# Exploring a minibinder against a Lactococcus IrrE-like protein

The target is an IrrE N-terminal-like domain-containing protein from Lactococcus.

Target sequence: MGDNGLDIDEYLIENNIPIIWAPVDYFERGSYIPICDEFPNGAIIVRLGMSSHETRYTKIHETTHISEGAQILELNFSSKHSKNEFIANSAIIREEVPRFIEENENCLEYATAARLCERLSLDYDTYYDIAKEEIEDYVGKNYGVYPHFRLWGW

Starting binder sequence: MSLIEEVEKKLKKFGPEAKELFEEAIETGDKALAIELVRFLAAKYREIGGESEEDAKEIAKLIRIVLKLFGIEPTFTEEQ

In silico complex, binder last:
């Protein structure tokens, strides 16, 4: 037992979101299938061989990708540790951006979200949006150049 | 022509990647590759959107066939 909020398996059944169990050598812990004719509410992919806790988290994480209602699910299912890690790493990104930009002030096209995530050893897919947003905000305020026009996206 | 050859022919319409994934999955029996093919086809379905009802229906049929060929059954129950 242990989960005091929404039962993820009950949610999947009620919303007609099936699970595809992937073999233990699957590339990722999980993934999702977007909405299509065969899966009118999408589907989640969950790798076999994980602990009960990892399996539950993976189900919630992949279900979050499918729809707007997934934001509510993430709030209800997310562990305190996962949220604390995201908050802590987002703070690290915000603290590092000034130094990162200053080190690249002579060639701002090198100050990309990808390179910032690599520098901080953070997962690009998880942190790309916040890293990009913080870089753009800092450069816009301090250098008067909007990065995603010329210096970033080329 | 065999079912496999018919699927290969139809998959080619949606790109060489789909055909290549299918051929490798068939040759190796690798369910992980079959699952990746299903993900690719679902992404193609979304790219088409409402521009071709016929292509959308064909993709849905191909997904169903691939799932059946590799014994992949979407479920709502915990795997034991």
């Amino acid at each position: 037992m242990g989960d005091n909020g929404l039962d993820i398996d009950e949610y999947l059944i009620e919303n007609n979101i099936p699970i595809i169990w992937a073999p233990v050598d699957y590339f990722e812990r999980g993934s999702y299938i977007p909405i299509c004719d065969e899966f009118p509410n999408g589907a989640i992919i969950v790798r076999l061989g994980m602990s009960s806790h990892e399996t539950r988290y993976t189900k919630i994480h992949e279900t979050t990708h499918i729809s707007e209602g997934a934001q509510i699910l993430e709030l209800n299912f997310s562990s305190k540790h996962s949220k604390n890690e995201f908050i802590a790493n987002s703070a690290i990104i915000r603290e590092e951006v000034p130094r990162f930009i200053e080190e690249n002030e002579n060639c701002l096209e090198y100050a990309t979200a990808a390179r910032l995530c690599e520098r901080l050893s953070l997962d690009y897919d998880t942190y790309y949006d916040i890293a990009k947003e913080e870089i753009e905000d800092y450069v816009g305020k301090n250098y008067g150049v909007y990065p995603h026009f010329r210096l970033w996206g080329w | 022509m065999s079912l496999i050859e018919e699927v290969e022919k139809k998959l080619k319409k949606f790109g060489p990647e789909a055909k290549e994934l299918f051929e490798e999955a068939i040759e190796t029996g690798d369910k992980a590759l079959a699952i990746e093919l299903v993900r690719f086809l679902a992404a193609k379905y979304r790219e088409i959107g409402g521009e071709s009802e016929e292509d959308a229906k064909e993709i849905a049929k191909l997904i169903r066939i691939v799932l059946k060929l590799f014994g992949i059954e979407p479920t709502f129950t915990e795997e034991q």

All structures and outcomes here are model predictions, untested by experiment.

## Mutant 1

The binder's tail takes F to Y at position 76 and E to P at position 78. F76 rests against target I13, N16, I17 and P18, while E78 lies near target D9. The modeled substitutions appear to enhance binding, and this becomes the parent sequence.

Y76 keeps those neighbors except I13, and P78 makes no lasting contact. Removing an acid near D9 may relieve repulsion, though neither substitution is tested alone.

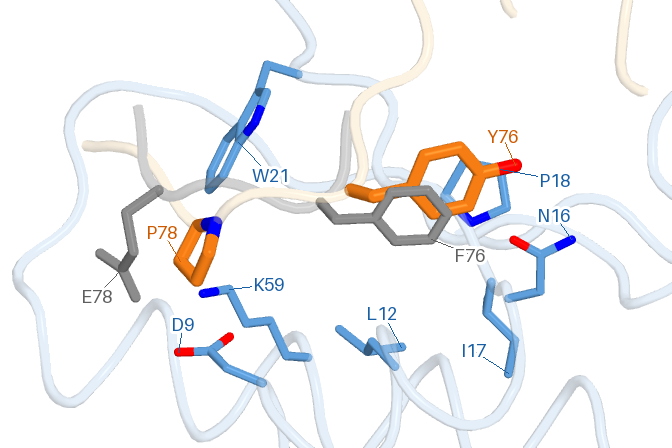
F to Y at 76 and E to P at 78 near target D9, N16, I17 and P18, with old side chains gray, new ones orange and target residues blue. In every panel, a dashed line is a polar contact in that particular model; the text goes by what most predictions agree on, which may be fewer bonds.

## Mutant 2

Binder helix 3 takes R to H at position 39 and I to K at position 48. R39 hydrogen-bonds to target S31 and the Y32 backbone and touches I45; I48 has no stable contact. Following these substitutions, the complex shows improved predicted binding, and both are kept.

H39 retains the S31 bond and meets target F27, while K48 stays unengaged. A shorter side chain may fit better beside that aromatic ring.

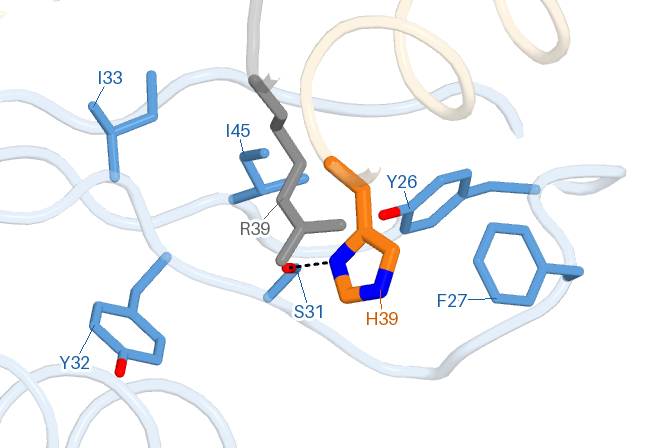
R to H at 39 among target F27, S31, Y32 and I45.

## Mutant 3

This mutant combines D to E at position 30, R to Y at 46 and Y to R at 76. D30 sits near target D25, R46 against target Y32 and P34, and Y76 against target N16 through P18. If tested, it should come out far behind the parent sequence.

E30 still faces a like charge, Y46 trades its partners for target L73, and R76 only grazes target I13. Lost packing at 46 and 76 is a plausible cause.

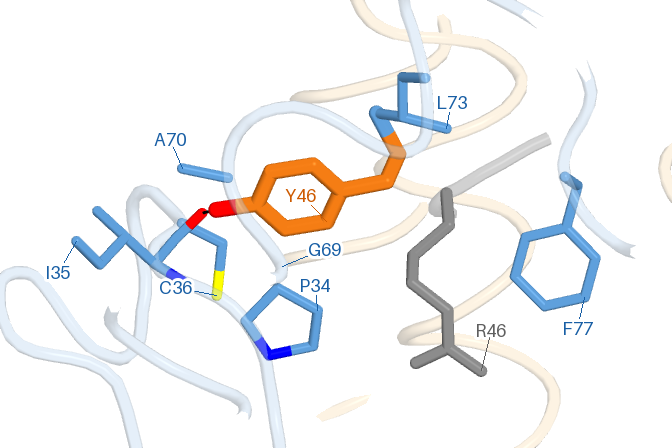
R to Y at 46 near target P34 and L73.

## Mutant 4

The binder's loop takes I to K at position 72 and E to R at position 73, which brush target I20 and I19, respectively. Once these are made, the predicted interaction is severely undermined.

No reliable bound arrangement emerges. Positive charges may sit poorly beside this hydrophobic strand, but that is a guess.

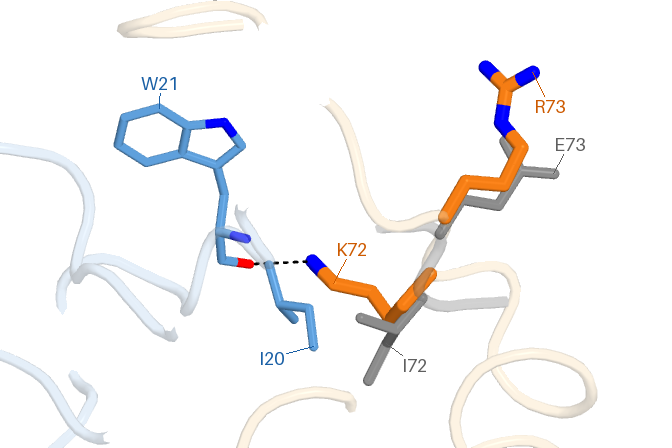
I to K at 72 and E to R at 73 beside target I20 and W21.

## Mutant 5

Next come A to H at position 60 and Q to F at position 80. A60, in binder helix 4, nestles against target C36 and E38; the terminal Q80 touches target W21 and L48. The pair appears to impair modeled binding greatly.

The model cannot place this binder confidently. Histidine may overcrowd the alanine's site, although F80 could also be responsible.

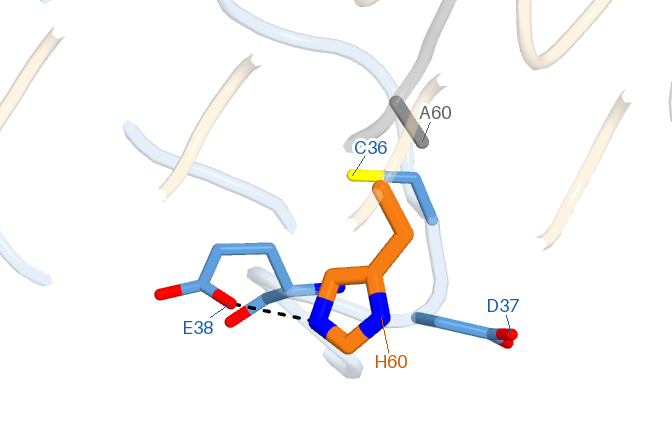
A to H at 60 beside target C36, D37 and E38.

## Mutant 6

The only substitution is T to K at position 77, a tail residue without a consistent target partner. Following it, the complex shows better predicted binding, making this the new parent sequence.

K77 skims target I19 and W21, and binder T75 now rests on I19. Lysine may help settle the tail or complement the target's overall negative charge, but no salt bridge appears.

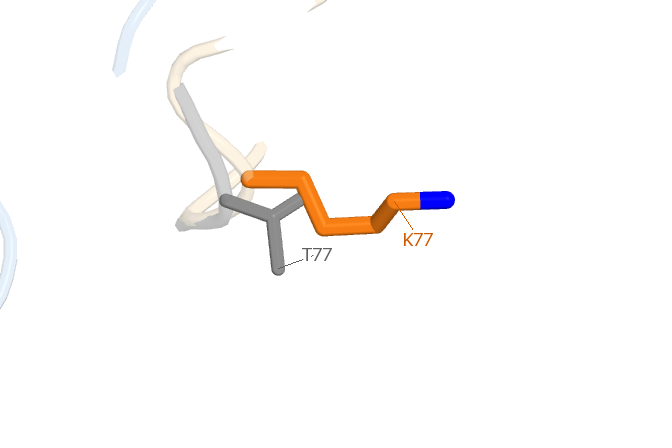
T to K at 77, with no target residue close enough to draw.

## Mutant 7

Here the binder takes H back to R at position 39 and E to Y at position 73. H39 touches target F27 and bonds to S31; E73 brushes target I19. The mutant is expected to fall well behind the parent sequence.

R39 recovers its original contacts, Y73 adds little, and binder A32 leaves target P23 and D25. Together with mutant 2, this suggests arginine seats helix 3 less favorably, though Y73 may contribute.

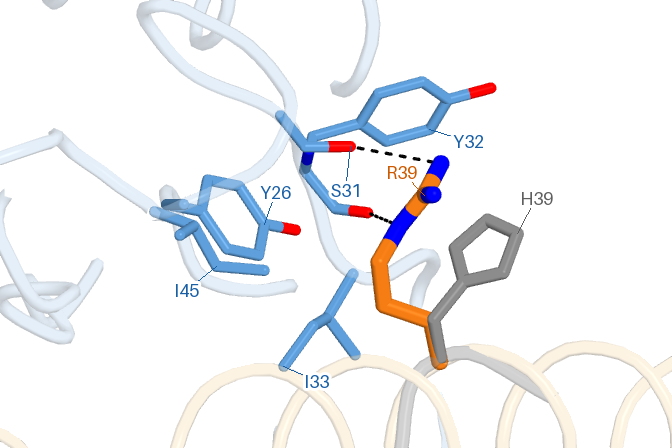
H to R at 39 near target S31, Y32 and I45, with the old binder overlaid on the new pose.

## Mutant 8

Helix 3 takes I to V at position 35 and E to K at position 36. I35 lies among target I20, A22, Y26 and I45, and E36 leans on target F27. With both made, the predicted interaction is weakened.

K36 still meets F27, but V35, one carbon smaller, no longer reaches I20. It probably underfills this hydrophobic patch.

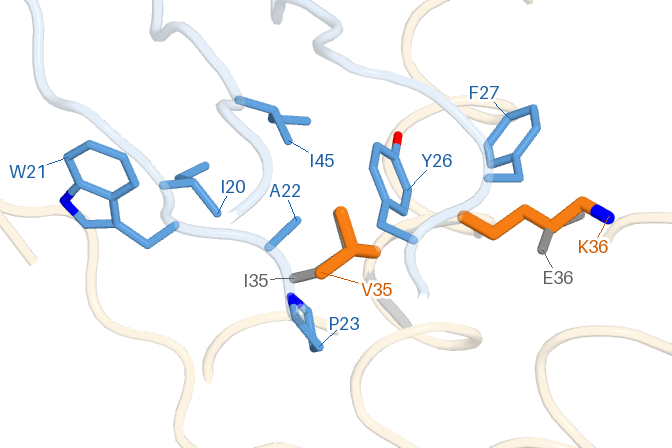
I to V at 35 and E to K at 36 against target I20, A22, Y26, F27 and I45.

## Mutant 9

The substitutions are A to I at position 32, Y to L at 45 and R to I at 64. A32 touches target P23 and D25, and Y45 touches target P34 and C36. R64 lies on target E38 and F39, bonding to the E38 backbone. The combination appears to damage modeled binding badly.

All three keep their neighbors, but the E38 bond disappears, and binder I35 and V38 lose target I45 and I33, respectively. The bulkier I32 may be displacing helix 3.

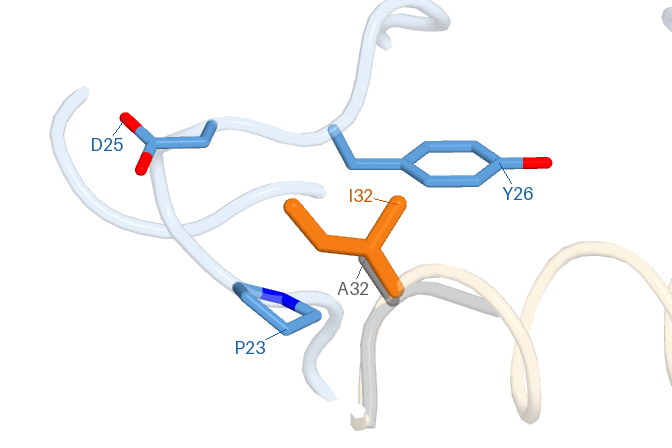
A to I at 32 beside target P23, D25 and Y26, with the old binder overlaid on the new pose.

## Mutant 10

This mutant carries H to T at position 39, E to A at 54 and T to S at 75. H39 contacts target F27 and S31, E54 has no steady partner, and T75 rests on target I19, their backbones hydrogen-bonded. Following these substitutions, predicted binding improves, and all three join the parent sequence.

T39 bonds to target Y26 while touching F27, S75 keeps the backbone bond, and A54 remains unengaged. Binder A42 gains target I33, and binder R46 bonds to the target's Y32 backbone. The small threonine may let helix 3 settle more snugly.

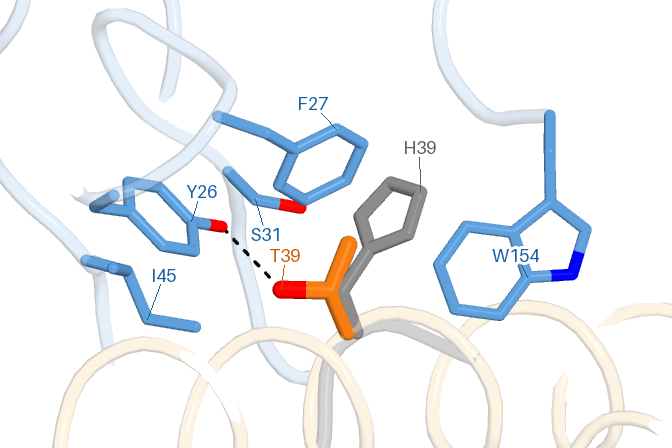
H to T at 39 near target Y26, F27 and S31.

## Mutant 11

The binder takes V to T at position 38 and I to T at position 63. Both old residues press on target I33, and I63 also meets target F39. If tested, this should trail the parent sequence by a wide margin.

Both threonines make only glancing contacts, and binder T39 loses target Y26 and F27. Polar hydroxyls likely suit this greasy surface poorly.

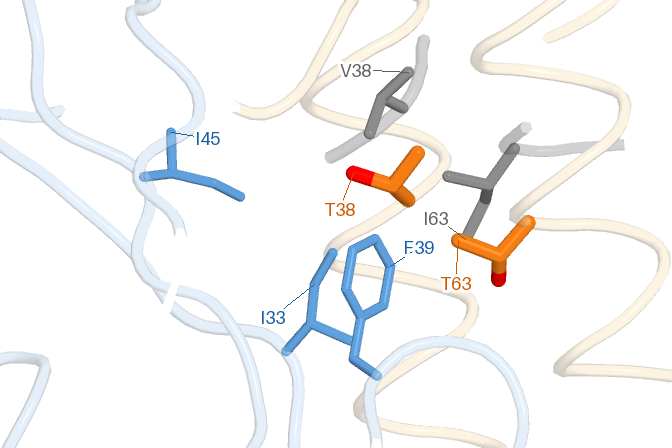
V to T at 38 and I to T at 63 near target I33, F39 and I45.

## Mutant 12

S returns to T at position 75, whose backbone pairs with target I19. Once this is made, the predicted interaction is essentially preserved, and the parent sequence keeps serine.

T75 retains the bond and adds packing on I19. The backbone seems to be what matters, so mutant 10 probably owes its gain to position 39 or 54.

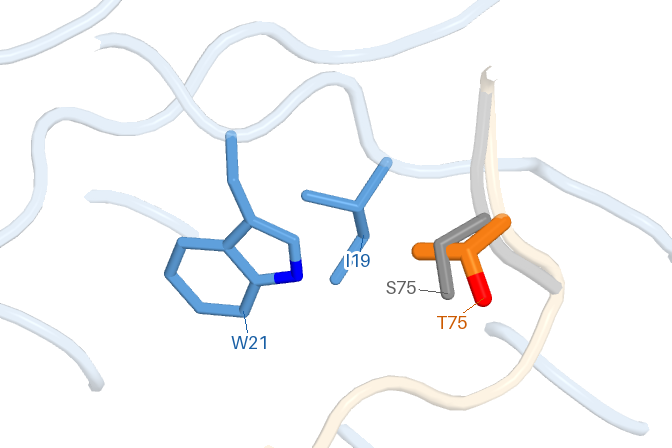
S to T at 75 beside target I19 and W21.

## Mutant 13

Helix 3 takes F to W at position 40, which makes no persistent target contact. This appears to leave modeled binding about the same, and the parent sequence stands.

W40 finds no partner either, so the larger ring presumably has little to offer.

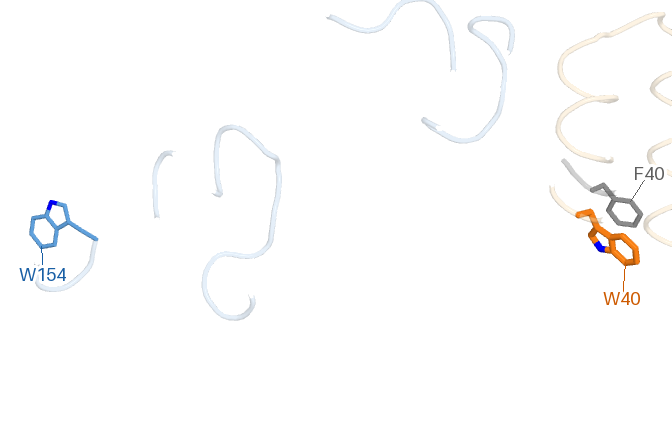
F to W at 40 near target W154.

## Mutant 14

The substitutions are E to F at position 36 and V to R at position 38, which touch target F27 and I33, respectively. Following them, the complex shows greatly impaired predicted binding.

No trustworthy binding geometry results. A long, charged arginine probably fits badly against I33, echoing mutant 11, though F36 may share the blame.

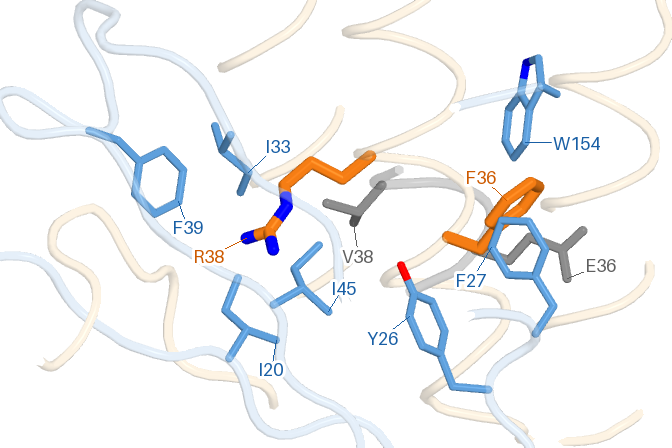
E to F at 36 and V to R at 38 near target F27 and I33, with the mutant overlaid on the earlier pose.

## Mutant 15

I to V at position 35 is now paired with E to L at position 36. I35 occupies the target's I20, A22, Y26 and I45 patch, and E36 touches target F27. The mutant is predicted to land far behind the parent sequence.

V35 misses both I20 and I45. L36 keeps F27, but binder T39 loses it. An underfilled patch is again plausible, although position 36 also changes both times.

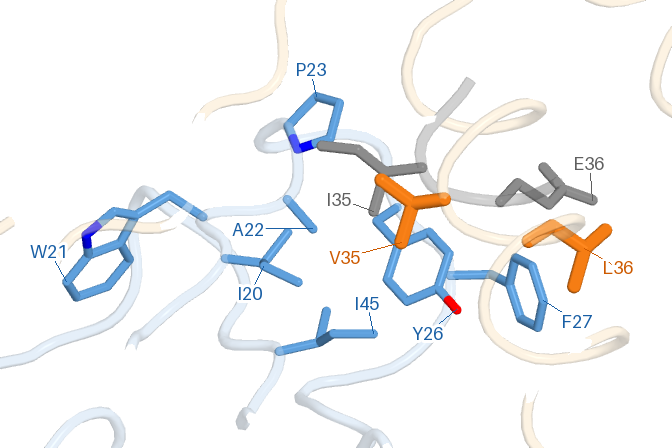
I to V at 35 and E to L at 36 against target I20, A22, Y26, F27 and I45.

## Mutant 16

The tail takes E to D at position 79, which lightly touches target W21. Once this is made, the predicted interaction is weakened.

D79 grazes target D9 as well as W21. Bringing acids together may be unfavorable, but such faint contacts explain little.

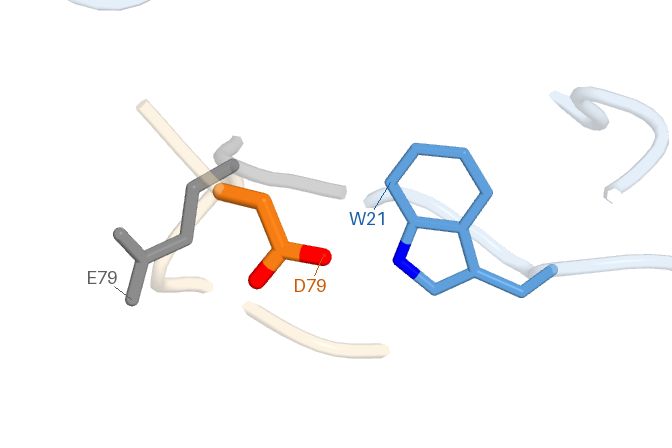
E to D at 79 beside target W21.

## Mutant 17

The binder takes E to V at position 36 and K to R at position 61. E36 rests on target F27, and K61 skims target E38. The pair appears to reduce modeled binding sharply.

V36 touches target Y26 and F27, while R61 stays marginal. Binder I35 loses target I20, T39 loses target F27, and R46 loses a bond to target Y32. Replacing the glutamate may disturb how helix 3 sits.

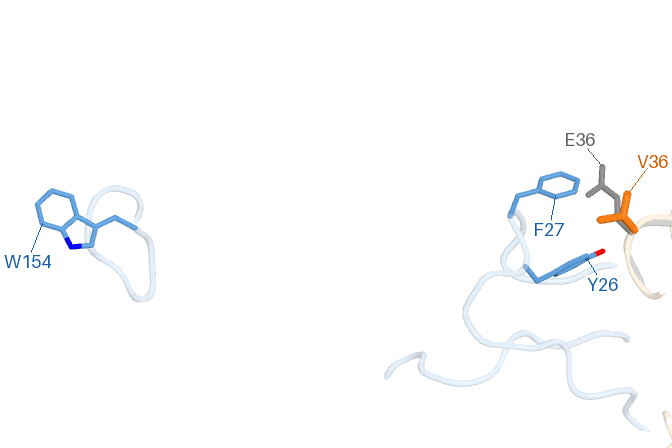
E to V at 36 near target Y26 and F27.

## Mutant 18

Helix 4 takes A to G at position 60 and R to I at position 64. A60 touches target C36 and E38; R64 lies on target E38 and F39, with a salt bridge and a backbone hydrogen bond to E38. Following these substitutions, predicted binding is about unchanged, and the parent sequence stays.

G60 hardly reaches E38, and I64 keeps the packing without the polar bonds. Those bonds seem dispensable, which points to position 32 or 45 as the trouble in mutant 9.

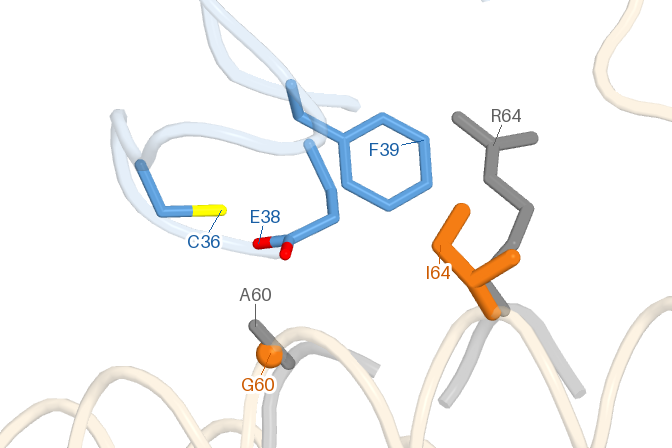
A to G at 60 and R to I at 64 beside target C36, E38 and F39.

## What this target wants

The best design is mutant 10, which also carries substitutions from mutants 1, 2 and 6. It has a confidently modeled interface and is predicted to bind far better than the starting binder.

Final binder sequence: MSLIEEVEKKLKKFGPEAKELFEEAIETGDKALAIELVTFLAAKYREKGGESEADAKEIAKLIRIVLKLFGIEPSYKPEQ

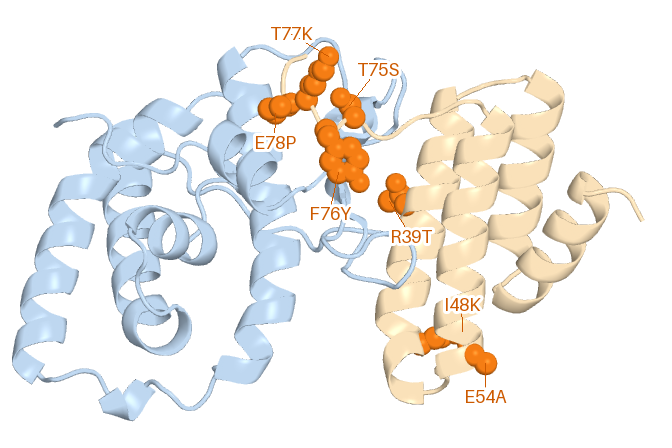
The final complex, with the target pale blue, the binder pale orange and side chains that differ from the start as orange spheres.

The predictions favor a hydrophobic center: isoleucine at binder position 35 against target I20, A22, Y26 and I45, with valine at 38 and isoleucine at 63 on target I33. Around it, they favor small residues at 32 and 60, a compact hydrogen-bonding threonine at 39 beside target Y26 and F27, tyrosine at 45 and arginine at 46 near target P34, and glutamate at 36. At 64, packing on target E38 and F39 seems to matter more than charge.

In the tail, the models favor serine or threonine at 75 with its backbone paired to target I19, an aromatic at 76 over target N16 through P18, lysine at 77, proline at 78 and glutamate over aspartate at 79.

They argue against shrinking the hydrophobic center or making it polar, adding bulk at 32 or 60, placing positive charges at both 72 and 73, and bringing acids toward target D9. Most substitutions come in groups, so many of these preferences remain inferences.